# Designing a minibinder against a Microbacterium NIPSNAP family protein

The target was a NIPSNAP family protein from Microbacterium.

Target sequence: MMTTLANAGVVEFRRYRLRSAAHVNVLHDLFQRYLIAGQSAAGMRIGRLYRDADAPAEFVWWRGFADMRSRRTALEAFYEGPVWAAHRDAANATMLESDDVLLLRWAAHAASAEIGGRGQACAVAAAMVIRNLHHRDADEVASRVHASLMARLDAGASVLVSETAVNDFARLPVRPEPTLVWQASFATARERDDAVVRLSDDLEWVDLISGVCSDPEIDIELLRLDPIATQRSIDQ

Starting binder sequence: MKDELEKLKGKSKRDKLKFLKEFKKENPEYKEAITHLQIFYPHSLEAFEKRYKEELEKNKDLKDVFDFFKSLNKD

In silico complex, binder last:
Amino acid sequence: MMTTLANAGVVEFRRYRLRSAAHVNVLHDLFQRYLIAGQSAAGMRIGRLYRDADAPAEFVWWRGFADMRSRRTALEAFYEGPVWAAHRDAANATMLESDDVLLLRWAAHAASAEIGGRGQACAVAAAMVIRNLHHRDADEVASRVHASLMARLDAGASVLVSETAVNDFARLPVRPEPTLVWQASFATARERDDAVVRLSDDLEWVDLISGVCSDPEIDIELLRLDPIATQRSIDQ
Amino acid sequence: MKDELEKLKGKSKRDKLKFLKEFKKENPEYKEAITHLQIFYPHSLEAFEKRYKEELEKNKDLKDVFDFFKSLNKD
């Protein structure tokens, strides 16, 4: 089941560290059976769900809202509602850490779209997360990073930056540091992985991104994001 | 340095990246190389070794860190 984040005014990029790779499948099953529908009924838009290919116990997903007020209303409705009450113990039992949550908006020059581009056919992703942009114009950085990557990748992509509005649902933490997330979608893991290797060999790009990260407090991570298998473990 | 890296064995990707962030703060003259590691260590470091050959020869700590992170690659 896929829910579009088009028309979302704010979105969350959520990364959970779970007890094991198998627990990613357990949590995914809870989402597929109960939690996507429950959140949608409460007014949330649920984006793609992923496994981090380089950290197989990490569950990564997107959730969207029309605006900040709608976010607070939807979160209250879901987390105080019967679907969460019925399933929270099972969901929480899979988790070691669930507080790496980025509250984001589309970058000023980007139209809202599906995260990482196009529909179901391109379910594999690469994401770049650049944190601690405290003394930088996040929209300017987002524009430069996006342009440099689109010049080098044949993929649909989105770029988002930290929402500046205060987190008004304090029961769920949000990371405070200004952050940029860029995400591209690919048809296959091979296509994604080939693109990442080519990027690692592109010394002009490495120089550009090193300049963006010239302040040592700025932090950068490249994630490889895979769809989660629904009924069997990854190839047994 | 090797003692610190031994403690990092078996730690999460997040813990390894946190180590690299602190290492970058402590070694600003190598910030470009360390940024390369932050982005690409789980994927491919073939270009890193070639590009930073002289830095690796000059700085034992950087060499030790590179060797550790390279050993985590599947290839």

All structures and binding outcomes described here are computational predictions, not measurements.

## Side chains of binder helices 2 and 3

The first design changed Glu32 to Leu in binder helix 3, where the glutamate lay against the target's Ser210. Predicted affinity was about the same, and the starting sequence remained the working design. Leucine settled against target Val206 and Asp207, apparently trading one surface contact for others of similar value.

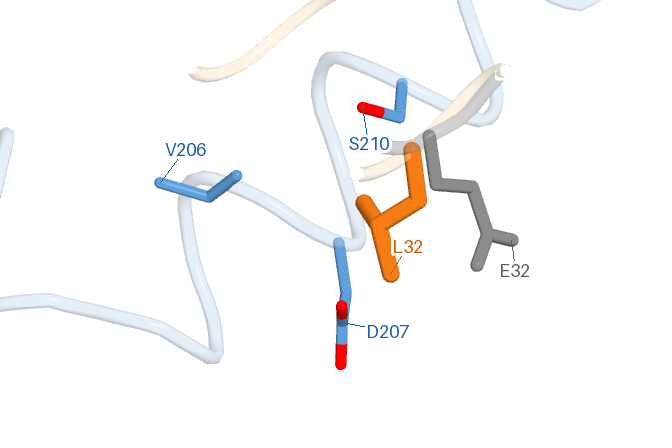
Glu32 to Leu near target Val206, Asp207 and Ser210, with the old side chain in gray, the new one in orange and target residues in blue. Here and below, any dashes link polar atoms that lie close in one sampled model; the text follows the consensus of the predictions, so the two can differ.

In helix 2, Lys13 formed salt bridges with target Asp52 and Glu221, touched Ala55 and lay near the like charge of Arg15. Changing Lys13 to Leu made the modelled interface deteriorate sharply, and the substitution was dropped. The binder could no longer be placed reliably on the target. This acidic patch probably needs a positive partner, which leucine cannot supply.

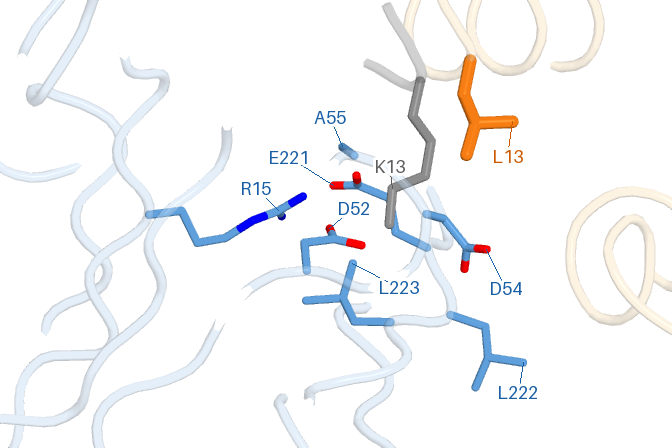
Lys13 to Leu, with target Arg15, Asp52, Ala55 and Glu221.

One helical turn away, Leu17 rested on target Glu221. The design with Leu17 to Ala ranked about level with the working design and was not kept. Alanine made no consistent contact, and the binder's Lys13 lost its salt bridge to Glu221, which suggests that neither interaction with this glutamate was essential.

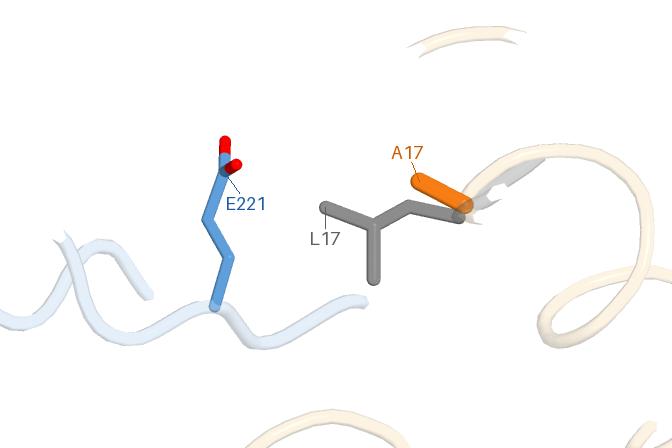
Leu17 to Ala beside target Glu221.

The next design combined Lys24 to Arg with Ile39 to Ala. The lysine, in helix 2, had touched target Pro216, while the isoleucine, in helix 3, had nestled among target Trp205, Ile209, Ile220 and Leu222. Predicted affinity rose, and this became the working design.

Arg24 hydrogen bonded to the target backbone at Asp215, Pro216 and Ile218, whereas Ala39 only grazed the hydrophobic patch. Arginine's broad guanidinium group suits a loop with exposed carbonyls, and the smaller alanine may have let helix 3 settle differently, since its His36 now reached target Ser200 and Val206. Neither substitution could be credited alone.

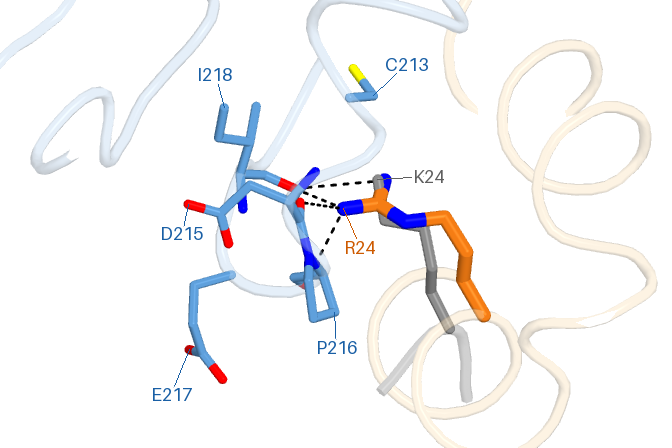
Lys24 to Arg, with target Asp215, Pro216 and Ile218.

## Contacts with the target's helical face and acidic patches

Phe40, in binder helix 3, lay against target Leu199, Ser200 and Trp205. With Phe40 to Glu the modelled interface improved, and the substitution was carried forward. Glutamate retained only the Ser200 contact, but the binder gained others nearby: Pro42 with target Leu222, His43 with Asp193, and Ala47 with Ser200. A flexible polar side chain may have allowed this region to seat better than the ring had.

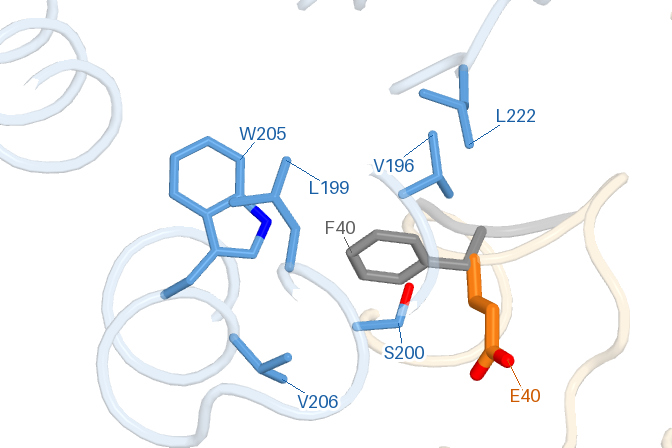
Phe40 to Glu, with target Leu199, Ser200 and Trp205.

In helix 4, Arg51 leaned on target Leu203 and formed a salt bridge with Asp207. Changing Arg51 to Lys was expected to reduce affinity greatly, so arginine stayed. Lysine still touched Leu203 but made no salt bridge. Charge alone was evidently insufficient, and arginine's longer reach probably mattered.

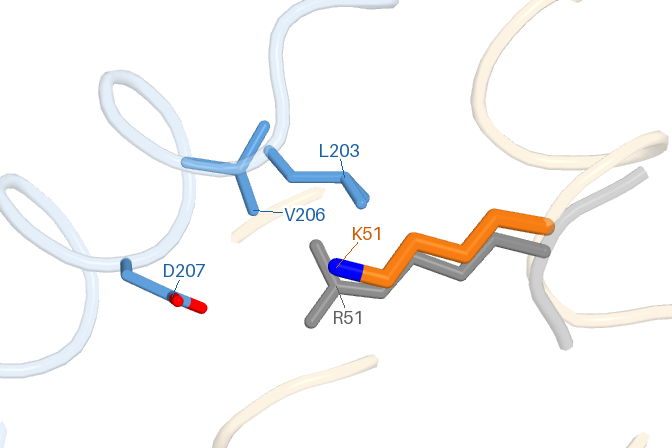
Arg51 to Lys, with target Leu203 and Asp207.

Another design changed Arg24 to Val, replacing the side chain bonded to the target backbone at Asp215, Pro216 and Ile218. It ranked lower and was set aside. Valine, short and unable to donate side-chain hydrogen bonds, made no lasting contact, and the binder's Lys21 lost its hold on target Glu217. Binder Lys31 reached the same loop but apparently could not compensate. This supported a role for Arg24, without showing how much of the earlier gain it had supplied.

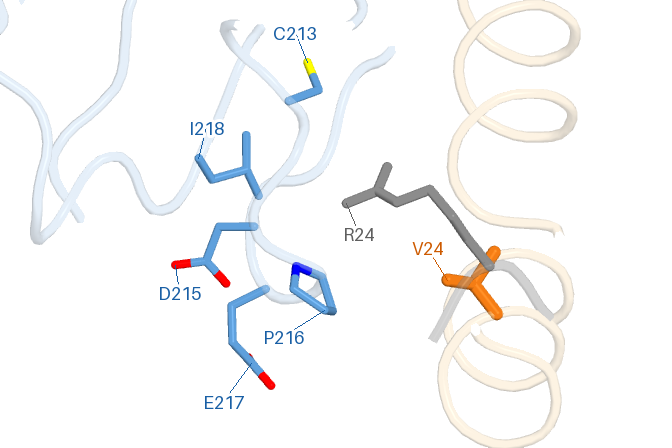
Arg24 to Val beside the target segment from Asp215 to Ile218.

Lys13 to Glu was then paired with Lys21 to Arg, both in helix 2. Lys13 had been salt-bridged to target Asp52 and Glu221, while Lys21 had bonded to the backbone and side chain of Glu217 and touched Asp219. The result was expected to be a much weaker binder and was discarded. No dependable binding arrangement emerged. A negative charge facing the acidic patch was the likelier cause, consistent with the leucine result at position 13, although Arg21 was not tested separately.

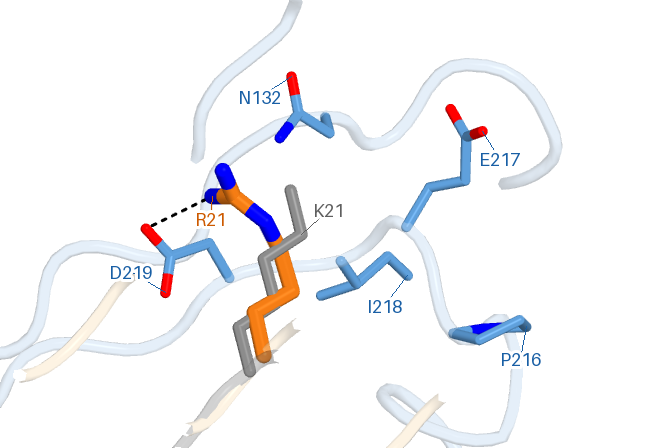
Lys21 to Arg, with target Glu217 and Asp219.

## Binder helix 3 and the adjoining loop

His43, in the loop after helix 3, hydrogen bonded to the backbone of target Asp193 and lay against Val196 and Val197. The design with His43 to Gly ranked higher and became the working design. Glycine only brushed target Val196 and Leu222, and binder Arg14 lost a salt bridge to target Glu58, so the contacts did not explain the gain. Glycine may have relieved crowding or permitted a more favorable loop conformation.

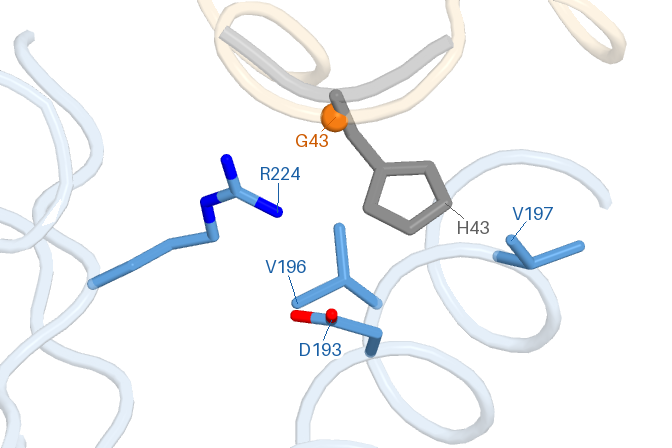
His43 to Gly, with target Asp193, Val196 and Val197.

Ala39 to Phe was tried together with Arg51 to Lys. The alanine had sat loosely near target Met128, Ile209, Ile220 and Leu222, and the arginine had engaged Leu203 and Asp207. Predicted affinity fell, and neither substitution was kept. Phe39 contacted target Val206, Ile209 and Ile220, while Lys51 again lacked the salt bridge. Because Lys51 alone had caused a large drop in an earlier background, this smaller one could not be blamed on phenylalanine.

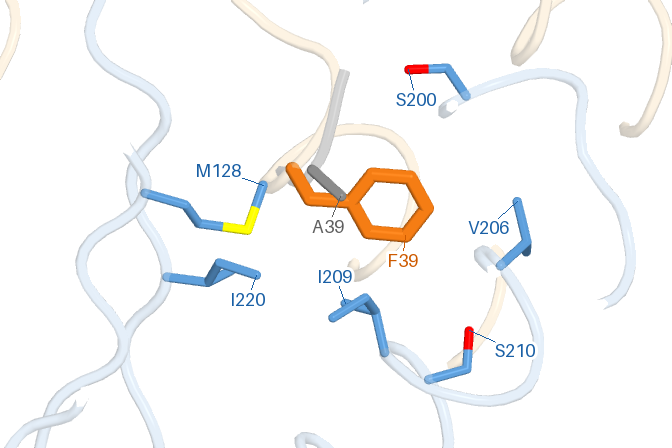
Ala39 to Phe, with target Val206, Ile209 and Ile220.

A further design joined Ala39 to Val, at the same lightly touched patch, with Pro42 to Val, where the loop proline rested on target Asp54, Leu222 and Arg224. The modelled interface deteriorated severely, leaving the working design unchanged.

Yet Val39 met target Met128, Ile220 and Leu222, and Val42 kept proline's partners while adding a backbone hydrogen bond to Arg224. Farther away, the salt bridges from binder Lys21 to target Glu217 and from Lys50 to Asp201 disappeared. Extra bulk at position 39 or lost rigidity at 42 may have shifted the binder, but the two could not be separated.

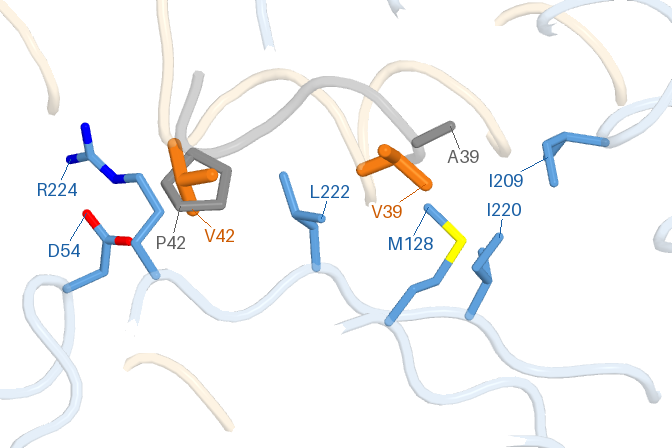
Pro42 to Val and Ala39 to Val, with target Asp54, Met128, Ile220, Leu222 and Arg224.

His36, in helix 3, hydrogen bonded to the backbone of target Ser200 and touched Val206. Changing His36 to Tyr sent predicted affinity steeply down, and histidine was retained. Tyrosine preserved both interactions, so its own contacts offered no explanation. The larger ring may have displaced the helix, as binder Glu32 came near the like charge of target Asp207 and Pro42 lost touch with Arg224.

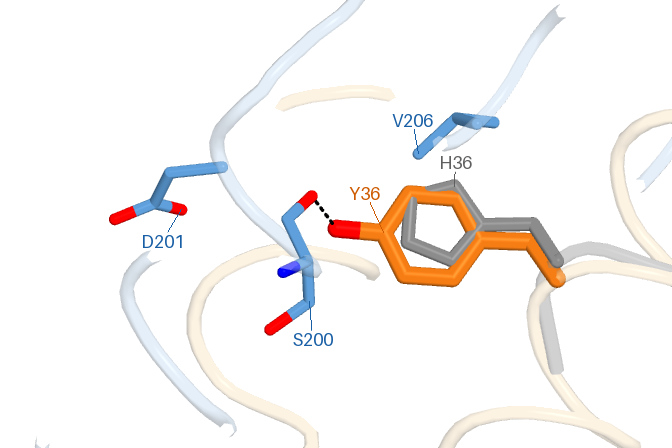
His36 to Tyr, with target Ser200 and Val206.

The next substitution was Lys31 to Asn, at a helix 3 position that had only skimmed target Ser214. It was expected to leave affinity essentially unchanged and was not adopted. Asparagine hydrogen bonded to the target backbone at Cys213 and Ser214 and touched Pro216, but binder Lys21 let go of Glu217. The gains and losses may have cancelled.

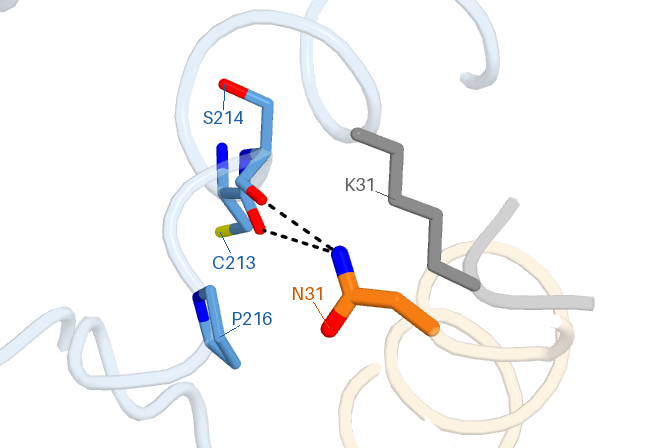
Lys31 to Asn, with target Cys213, Ser214 and Pro216.

Changing Pro42 to Arg again replaced the loop residue seated on target Asp54, Leu222 and Arg224. This design ranked far lower and was abandoned. Arginine made only glancing contact with Asp54 and Arg224, and binder Ala47 came away from target Ser200. Repulsion from Arg224 was possible, but the loss of a compact, rigid proline would also fit the earlier design containing Val42.

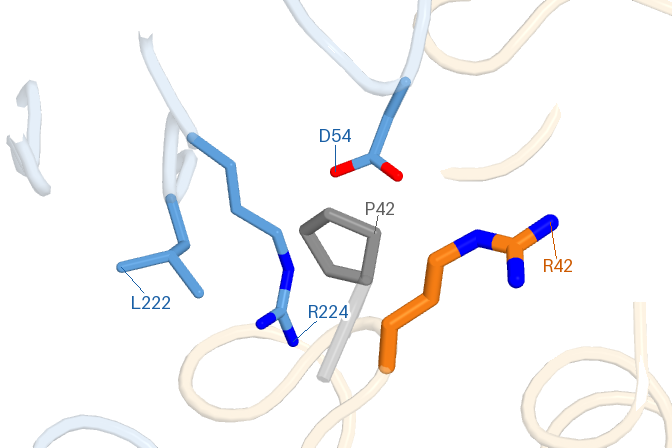
Pro42 to Arg, with target Asp54, Leu222 and Arg224.

## Polar contacts along the binder's helices

Lys50, in helix 4, formed a salt bridge with target Asp201. After Lys50 to His, the modelled interface was about as good as before, and the working design kept its lysine. Histidine had no persistent partner, though binder Lys31, Glu32 and His36 gained hydrogen bonds to the target. This salt bridge appeared more dispensable than that of neighboring Arg51.

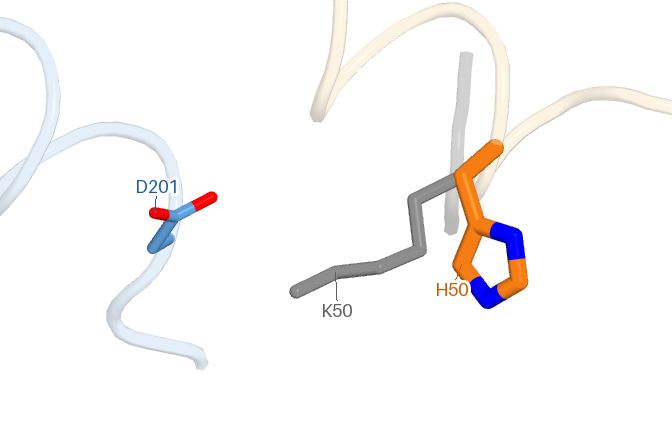
Lys50 to His beside target Asp201.

His36 to Tyr was next combined with Gln38 to Leu in the same helix. The histidine had engaged target Ser200 and Val206, and the glutamine had hydrogen bonded to Asp219 while lying on Ile220. The pair was expected to reduce affinity substantially and was not carried forward. Tyr36 again kept histidine's contacts, whereas Leu38 lost the hydrogen bond and scarcely reached Ile220. Tyrosine alone had already caused a large fall, so leucine's effect remained unknown.

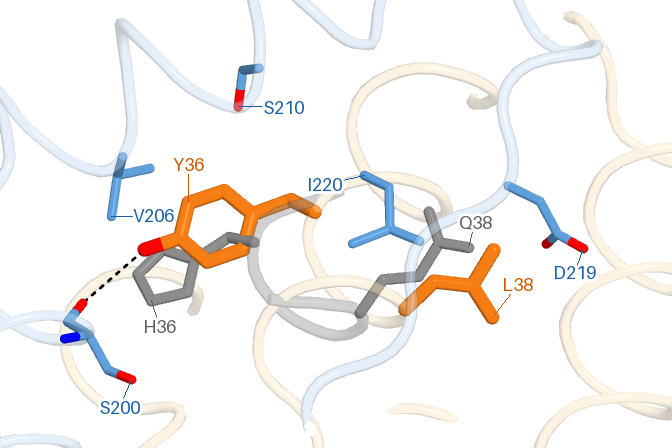
His36 to Tyr and Gln38 to Leu, with target Ser200, Val206, Asp219 and Ile220.

In helix 2, Lys25 touched target Pro216 and paired with Glu217. With Lys25 to Tyr, predicted affinity held roughly steady, and the substitution was not taken up. Tyrosine found no stable contact, and binder Lys21 also released Glu217. Salt bridges to that glutamate seemed replaceable, perhaps offset here by new contacts from helix 3.

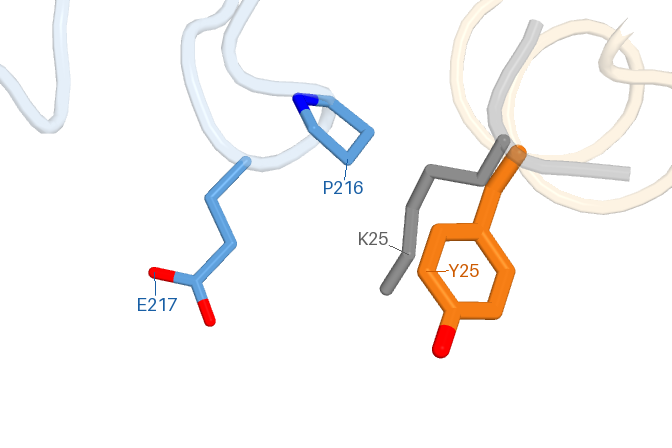
Lys25 to Tyr, with target Pro216 and Glu217.

Changing Glu40 to Met replaced the helix 3 acid resting on target Ser200. This design was expected to be a weaker binder, so glutamate remained. Methionine touched the same serine, but binder Pro42 lost target Arg224 and Lys50 lost Asp201. Since glutamate had also ranked above phenylalanine, the position appeared to prefer a polar or acidic side chain, although its direct contact did not reveal why.

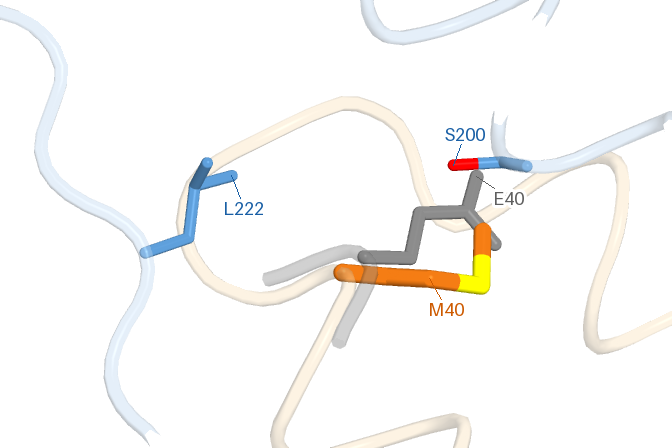
Glu40 to Met, with target Ser200 and Leu222.

## The resulting interface

The best design carried Lys24 to Arg, Ile39 to Ala, Phe40 to Glu and His43 to Gly. It ranked far higher than the starting binder, and its interface was predicted with confidence.

Final binder sequence: MKDELEKLKGKSKRDKLKFLKEFRKENPEYKEAITHLQAEYPGSLEAFEKRYKEELEKNKDLKDVFDFFKSLNKD

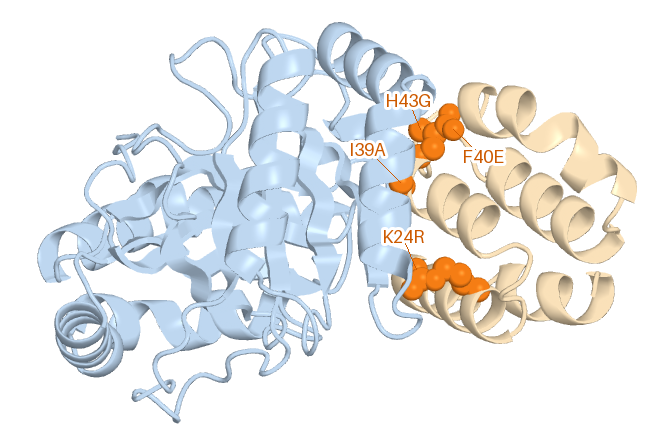
The whole final complex, with the target in pale blue, the binder in pale orange and the side chains that differ from the start as orange spheres.

The predictions favored well-placed basic side chains on the binder: Lys13 at the target's Asp52 and Glu221 patch, Arg24 along the backbone from Asp215 to Ile218, and Arg51 reaching Asp207. Between them, they favored His36 against target Ser200 and Val206, a rigid Pro42 against Asp54, Leu222 and Arg224, an acidic Glu40 and a minimal Gly43. Alanine sufficed at position 39, though its effect was never isolated. Binder positions 17, 25, 31, 32 and 50 tolerated the substitutions tried.

The predictions argued against removing the positive charge at binder position 13, shortening the arginine to valine at 24 or to lysine at 51, enlarging His36 to tyrosine, replacing Pro42, or placing a hydrophobic residue at 40. On this target, they tended to favor precise polar contacts and room for helix 3 and its loop to settle over added hydrophobic bulk.